User: The target is the DNA-binding domain protein of the methylated-DNA-[protein]-cysteine S-methyltransferase type from Actinomycetota: MAAGTSFGEAIETVVARLPVGTVATYGEVAAEAGRPGAARAVGRVLRTTSRPLPWWRVVTSAGRLVPGLEVEHARRLTAEGVVVVGDHVAGLRTRRVARER
The starting nanobody is: QVQLVESGGGLVQAGGSLRLSCAASGRTDNLFLLGWYRQAPGKQRELVAAIVAGDEIVYGDFVKGRFTISRGNAKNTVYLQMNSLSVEDTAVYYCAAQYAVGSPISYIVVFGPFYWGQGTQVTVSS

A model of the two together, with the target as the first chain:
């Protein structure tokens, strides 16, 4: 309940600060924006926003790229050093090797 | 940083097989990716096969089950077994590595730059 920040604005803020070469899932963005479980809202915000956000840094939990935009999505991620195979980001399921709980 | 040395390239007839090796040395802890890319003349470098996040195996779409990546135990060595080779497989094959770095946001991994070996030529004759 920050001063006037909507959930949609919170989503945009989280996505805007994703660094080059990173990926996050829709669910991770939703949780960071304050509403765990609202992954579908993240997708809708990214489809409808007028802000020039790094939308390509957001994928499904399986690493799937945006349906219908797979070529452009893969191009942007690959330019940032993210490994893409077919229509998904590799290594997402097990890439938590260096992380703590 | 990591140093990568490829071997096993050469000339092979179409339909034949070849096995490539890559030995990784130097800083080999915390590698996110170790595997193979290739580059044919006039084309961009493309993924062939890699071991990602410690144990996930990925292949480029063109492989279609013909190639197999495997890991050696003690030396951070990866192998690429290449079967049913065709002229379209002619390329320089590069060993590649990429480090994982920490995430500033929970559950997010930043990928570091790629490191490359010098490459080994594979030529498939018809």
């Amino acid at each position: 309940m920050a001063a006037g920040t909507s959930f949609g604005e919170a989503i945009e803020t989280v996505v805007a600060r994703l660094p080059v070469g990173t990926v996050a899932t829709y669910g991770e963005v939703a949780a960071e924006a304050g509403r765990p479980g609202a992954a579908r809202a993240v997708g809708r915000v990214l489809r409808t926003t007028s802000r020039p956000l790094p939308w390509w840094r957001v994928v499904t939990s399986a690493g799937r790229l945006v349906p219908g935009l797979e070529v452009e999505h893969a191009r942007r991620l690959t330019a940032e050093g993210v490994v893409v195979v077919g229509d998904h980001v590799a290594g997402l399921r097990t890439r938590r090797v260096a992380r703590e709980r | 940083q990591v140093q990568l040395v490829e071997s096993g390239g050469g000339l092979v007839q179409a339909g034949g097989s070849l096995r490539l090796s890559c030995a990784a040395s130097g800083r080999t802890d915390n590698l996110f990716l170790l595997g193979w890319y290739r580059q044919a003349p006039g084309k961009q470098r493309e993924l062939v096969a890699a071991i990602v996040a410690g144990d996930e195996i990925v292949y480029g779409d063109f492989v279609k089950g013909r190639f197999t990546i495997s890991r050696g135990n003690a030396k951070n060595t990866v192998y690429l077994q290449m079967n049913s080779l065709s002229v379209e497989d002619t390329a320089v094959y590069y060993c590649a590595a990429q480090y994982a770095v920490g995430s500033p946001i929970s559950y997010i991994v930043v990928f570091g730059p790629f490191y490359w070996g010098q490459g080994t030529q594979v030529t498939v004759s018809s």
Where do they meet?

Expert: Mostly on target loops: G21 to A24, G81 to L92 and the arginine-rich tail, plus helical E28 and E32. The binder's CDR2 lies along target V85 to G91, CDR1 touches V83 and G91, and CDR3 covers much of the rest. Numbering is sequential along each chain. All structures and binding effects here are computed, not measured.

User: How does V58L affect the favourability of binding?

Expert: It is predicted to go down. Binder V58 rests against target V85. The mutant has no reliable pose, but leucine may be too long for that spot.

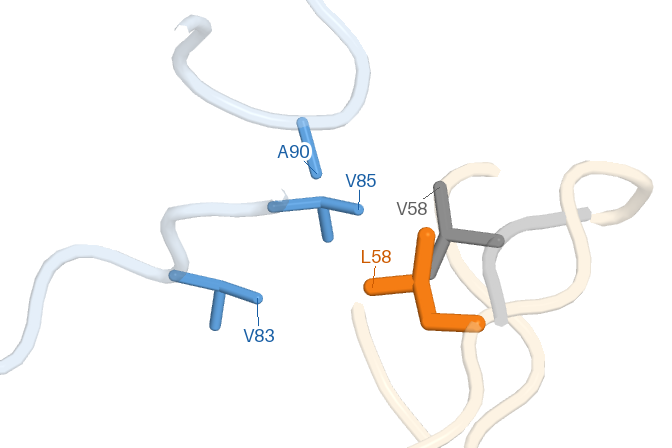
V58L near target V83, V85 and A90, with the old side chain gray, the new one orange and target residues blue. The close-ups each come from a single predicted structure, whose polar contacts are dashed; a bond that most other predictions lack is treated as absent in the text.

User: Does binding survive A53H+V109E intact?

Expert: No, it is predicted to weaken. Binder A53 grazes target G91 and the tail, while V109 leans on target R95. Added bulk or charge could be responsible, but neither new side chain can be placed confidently.

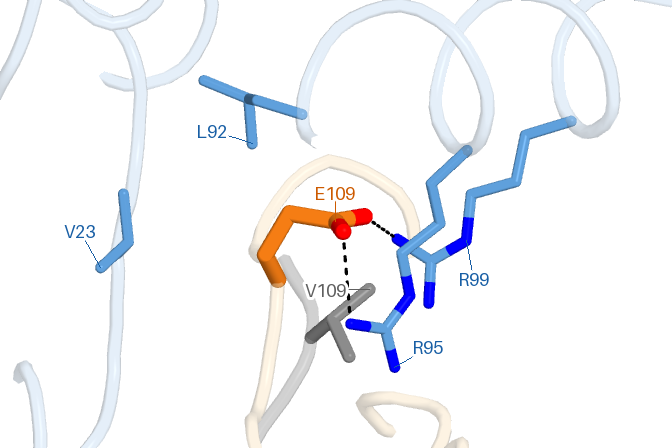
V109E with target V23, L92, R95 and R99.

User: Is V110L an improvement?

Expert: No, a predicted regression. Binder V110 sits against target T22. The new geometry is uncertain, though a compact, beta-branched side chain may fit better there.

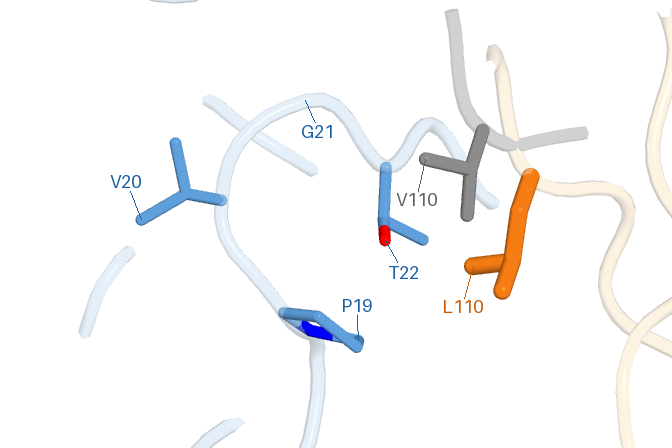
V110L beside target P19 to T22.

User: Give me a call on D55S+E56D: keep, cut, or indifferent?

Expert: Cut; modelled binding worsens. Binder D55 only brushes target T94, but E56 hydrogen-bonds to the target's G91 backbone. The shorter aspartate may not reach, although no dependable structure confirms this.

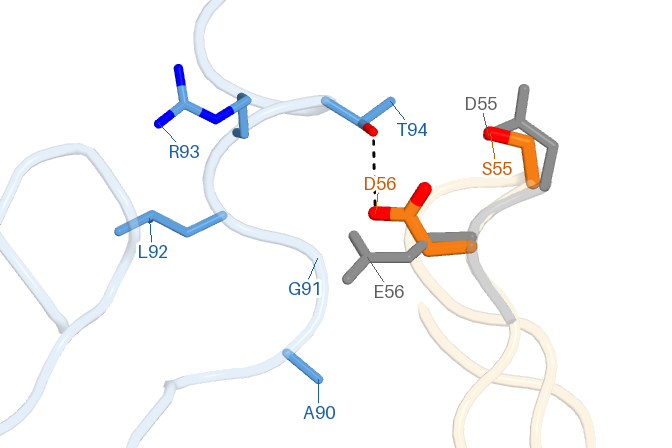
D55S+E56D beside target A90 to T94.

User: What does Y107D do to the favourability of binding?

Expert: It falls sharply in the prediction. Binder Y107 lies against target E28 and R96. The mutant's placement is unresolved, but aspartate removes the ring's broad surface and may hold a negative charge near E28.

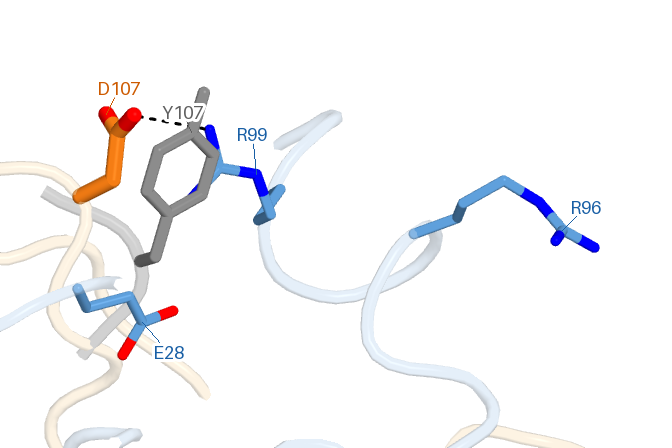
Y107D with target E28, R96 and R99.

User: Does binding hold up under I108E+V110L?

Expert: No, it is expected to weaken. Binder I108 nestles among target L18, T22 and A24, a largely nonpolar patch unlikely to welcome glutamate. No clear pose emerges, however, and V110L, beside target T22, is unfavourable alone, so I108E's share is unknown.

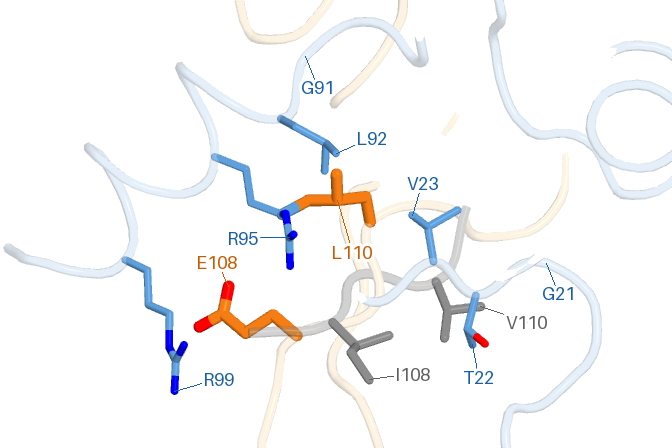
I108E+V110L with target G21 to V23, L92 and R95.

User: Does E56W improve binding?

Expert: No, it is a large predicted regression. The binder gives up the glutamate that bonds to target G91. Where tryptophan settles is unclear, but its bulky ring seems a poor substitute.

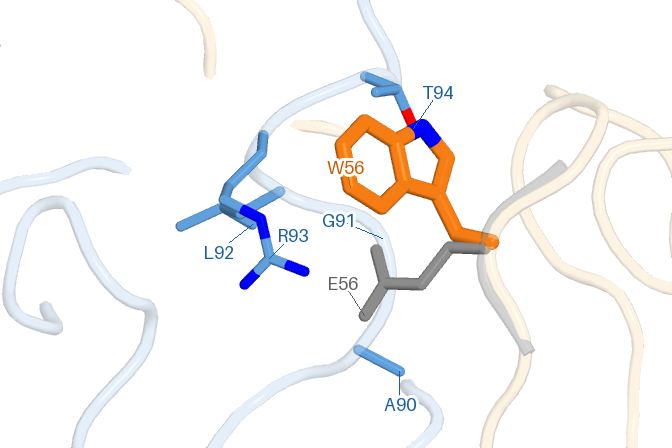
E56W laid onto the earlier design's pose, beside target A90 to T94.

User: Keep, cut, or indifferent on E56Y+S106R?

Expert: Cut; computed binding worsens. The glutamate facing target G91 goes again, and binder S106, which skims target R99, becomes a potentially repelling positive charge. Without a trustworthy pose, both explanations are tentative.

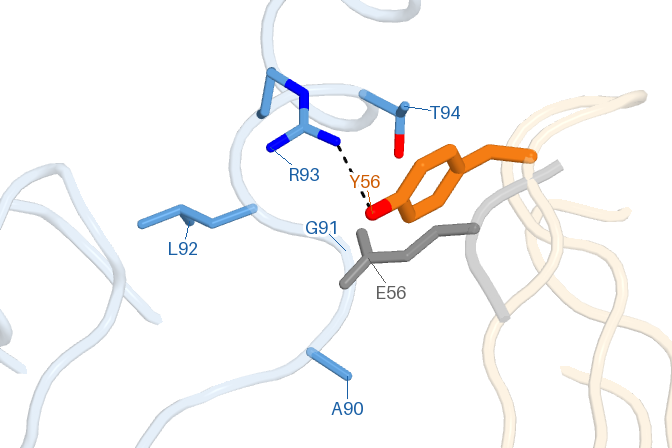
E56Y beside target A90 to T94.

User: How does binding respond to E56Q+V58Y?

Expert: It is predicted to become less favourable. Glutamine keeps binder E56's reach toward target G91 but drops its charge, while tyrosine may crowd target V85. The arrangement is uncertain, and neither change is isolated.

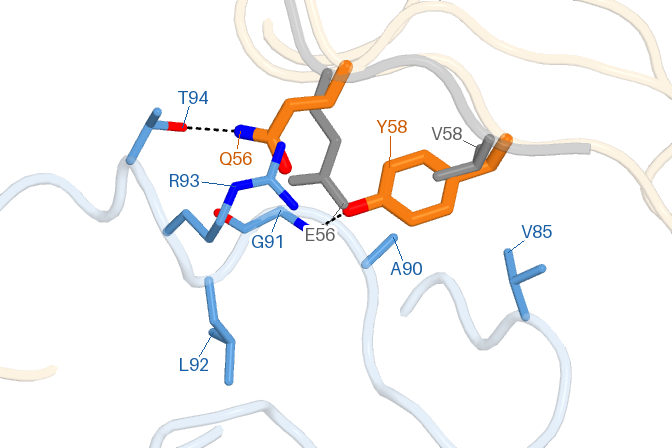
E56Q+V58Y with target V85 and A90 to T94.

User: Does binding come through A53D+F114H intact?

Expert: No, it weakens in the model. Binder A53 lightly touches target G91 and the tail, as F114 does target G81 and V83. These faint contacts don't explain the loss, and the mutant cannot be placed reliably.

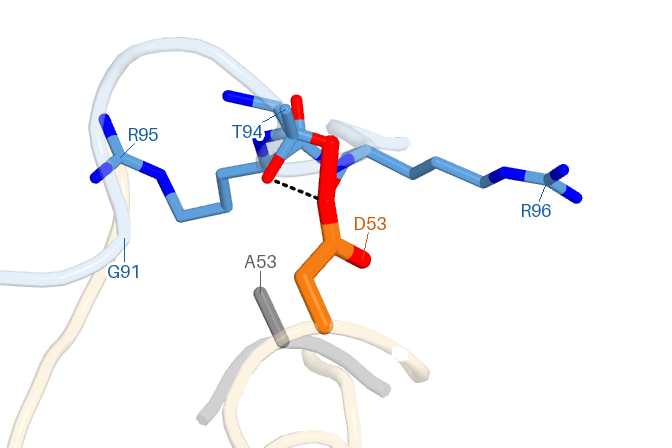
A53D with target G91 and T94 to R96.

User: Is the E56S mutant an improvement?

Expert: No, a large regression is predicted. Serine is probably too short to replace binder E56's bond to target G91, though its position is unresolved. With tryptophan also costly, the site appears to favour glutamate's particular reach and chemistry.

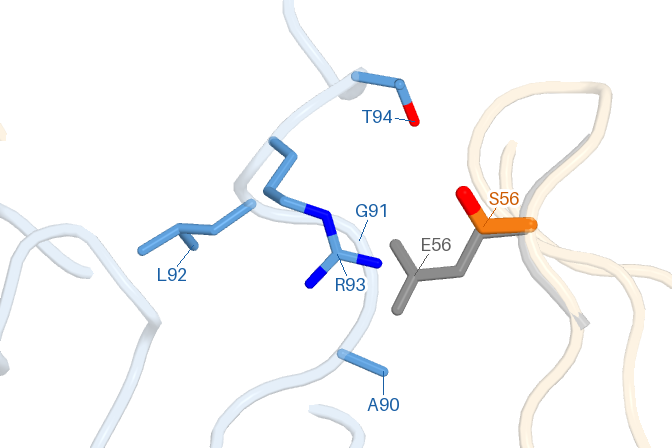
E56S laid onto the earlier design's pose, beside target A90 to T94.

User: What is your call on E56Y+I108M?

Expert: Cut; predicted binding is far worse, with no convincing pose. The binder loses its glutamate at target G91, and flexible methionine replaces the isoleucine against target L18, T22 and A24. Either or both could matter.

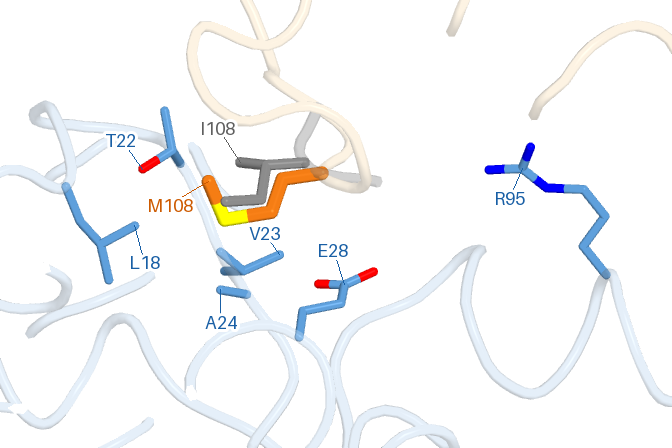
I108M with target L18, T22 to A24, E28 and R95.

User: How does V52I+I105N affect the favourability of binding?

Expert: It is essentially unaffected in the prediction. Binder I52 meets target A90 as valine does, while N105 gives up isoleucine's contact with target E32. New contacts may compensate: binder A53 touches target R96, D55 forms a salt bridge with it, and G102 makes a backbone hydrogen bond with target A98. The starting design remains the baseline.

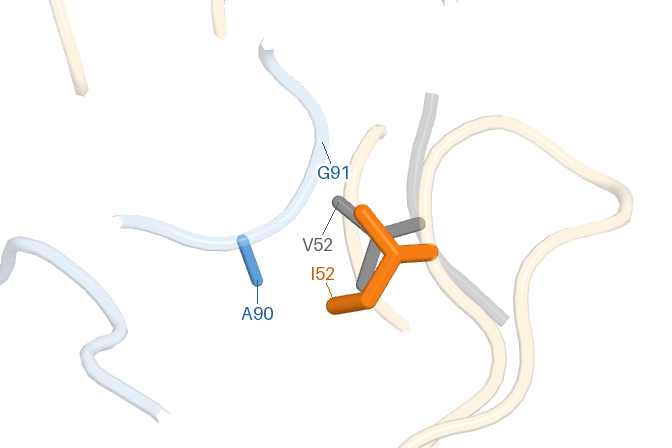
V52I with target A90 and G91.

User: Does binding survive V101A+G102K intact?

Expert: Yes, and it is predicted to improve, making this the baseline. Neither original residue holds a steady contact. Now binder A101 rests on target E100, while K102 forms a salt bridge with target E28 and backbone hydrogen bonds with A98 and E100. Binder Y107 gains target V14, L18 and A24, although I105 loses E32 and I108 loses A24. Securing the tail plausibly helps, but the credit belongs to the pair.

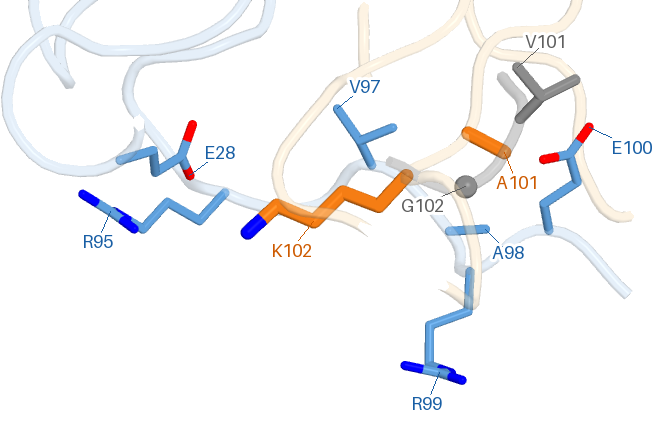
V101A+G102K, with the old binder laid onto the new pose, near target E28 and V97 to E100.

User: Does A100W+F114S improve on that baseline?

Expert: No, a predicted regression. Binder A100 hardly touches the tail, and tryptophan reaches target R95, but S114 loses phenylalanine's contact with target G81. The pose shifts, separating binder L33 from target V83 and breaking Q98's hydrogen bond to G81 and K102's salt bridge with E28. Those losses seem to outweigh the gain.

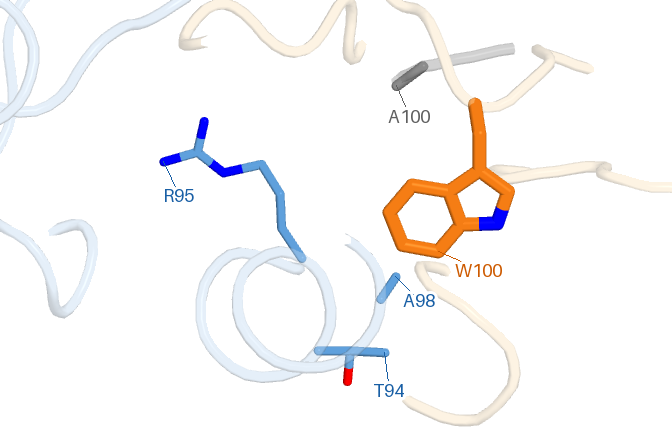
A100W, with the old binder laid onto the new pose, near target T94, R95 and A98.

User: Keep, cut, or indifferent on E56D+V58M?

Expert: Cut; modelled binding worsens greatly. In this baseline, binder E56 hydrogen-bonds to target H88 and the G91 backbone and touches A90, while V58 meets target V85. Shortening one and lengthening the other may spoil that fit, though the resulting geometry is unknown.

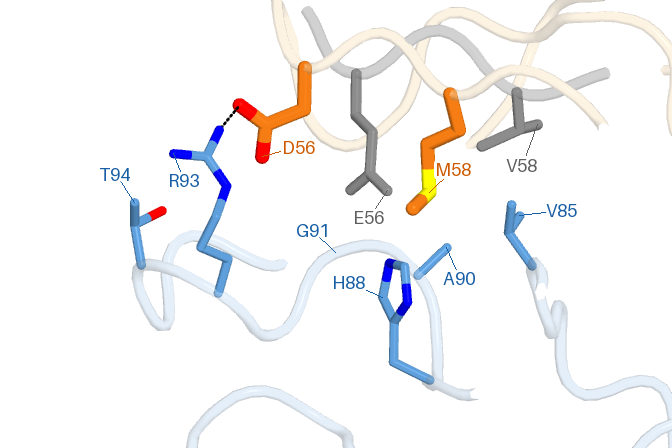
E56D+V58M with target V85, H88, A90 and G91.

User: What happens to the favourability of binding with Y107E?

Expert: It is predicted to go up, and this becomes the baseline. The binder trades tyrosine's packing against target V14, L18, A24, E28 and E32 for a salt bridge with R99. The backbones of binder S103 and S106 also bond to R99. Binder K102 gains target V97 but loses its E28 bridge, and I108 leaves target P19 and T22. Glutamate may reach where aspartate cannot, but Y107D comes from a different baseline, so the surrounding loop could also matter.

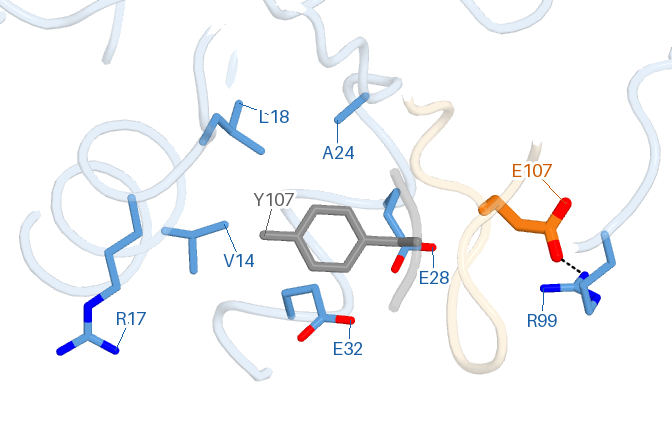
Y107E with target V14, L18, A24, E28, E32 and R99.

User: Does binding stay intact with I105L+G112R?

Expert: Yes, and it improves in the model, so both changes stay. Binder residue 105 only grazes target R99 either way, while R112 forms a salt bridge with target E100 where glycine has no stable contact. That bridge is a plausible cause, though no mutant isolates it.

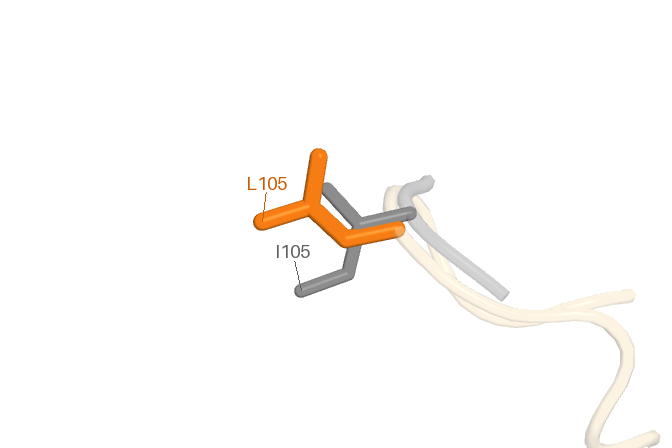
I105L, with no target residue close enough to be drawn.

User: Which design ranks best overall?

Expert: V101A+G102K+I105L+Y107E+G112R is predicted to bind far better than the start, with a confidently modelled interface. Its sequence is: QVQLVESGGGLVQAGGSLRLSCAASGRTDNLFLLGWYRQAPGKQRELVAAIVAGDEIVYGDFVKGRFTISRGNAKNTVYLQMNSLSVEDTAVYYCAAQYAAKSPLSEIVVFRPFYWGQGTQVTVSS

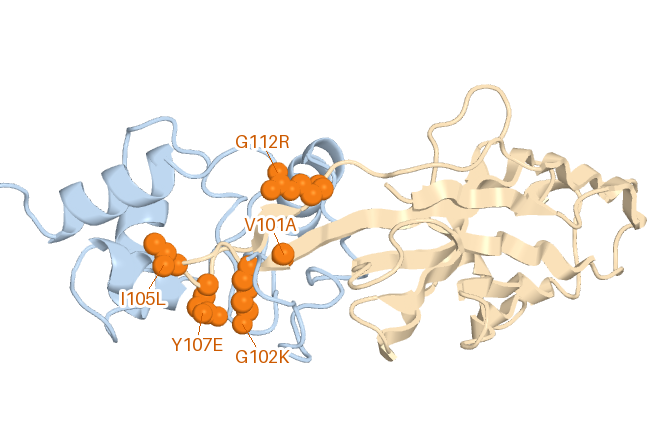
The final complex, with the target pale blue, the binder pale orange and side chains differing from the start as orange spheres.

User: What does this target want from a binder?

Expert: The predictions favour glutamate at binder position 56, against the target's G91 backbone, and compact valines at 58 and 110, against target V85 and T22. The best design also keeps nonpolar I108 on target L18, with V109 and F111 pairing backbones with target V23 and G21.

Along the target's tail, they favour a CDR3 offering backbone bonds and complementary charges: small A101 together with K102 along target V97 to E100, E107 facing target R99 in that setting, and R112, introduced with L105, facing target E100.

They argue against replacing binder E56, enlarging V58 or V110, or putting aspartate at 107 in the starting loop. Changes at A53, I108, V109 and F114 also warrant caution, though that evidence comes only from paired changes.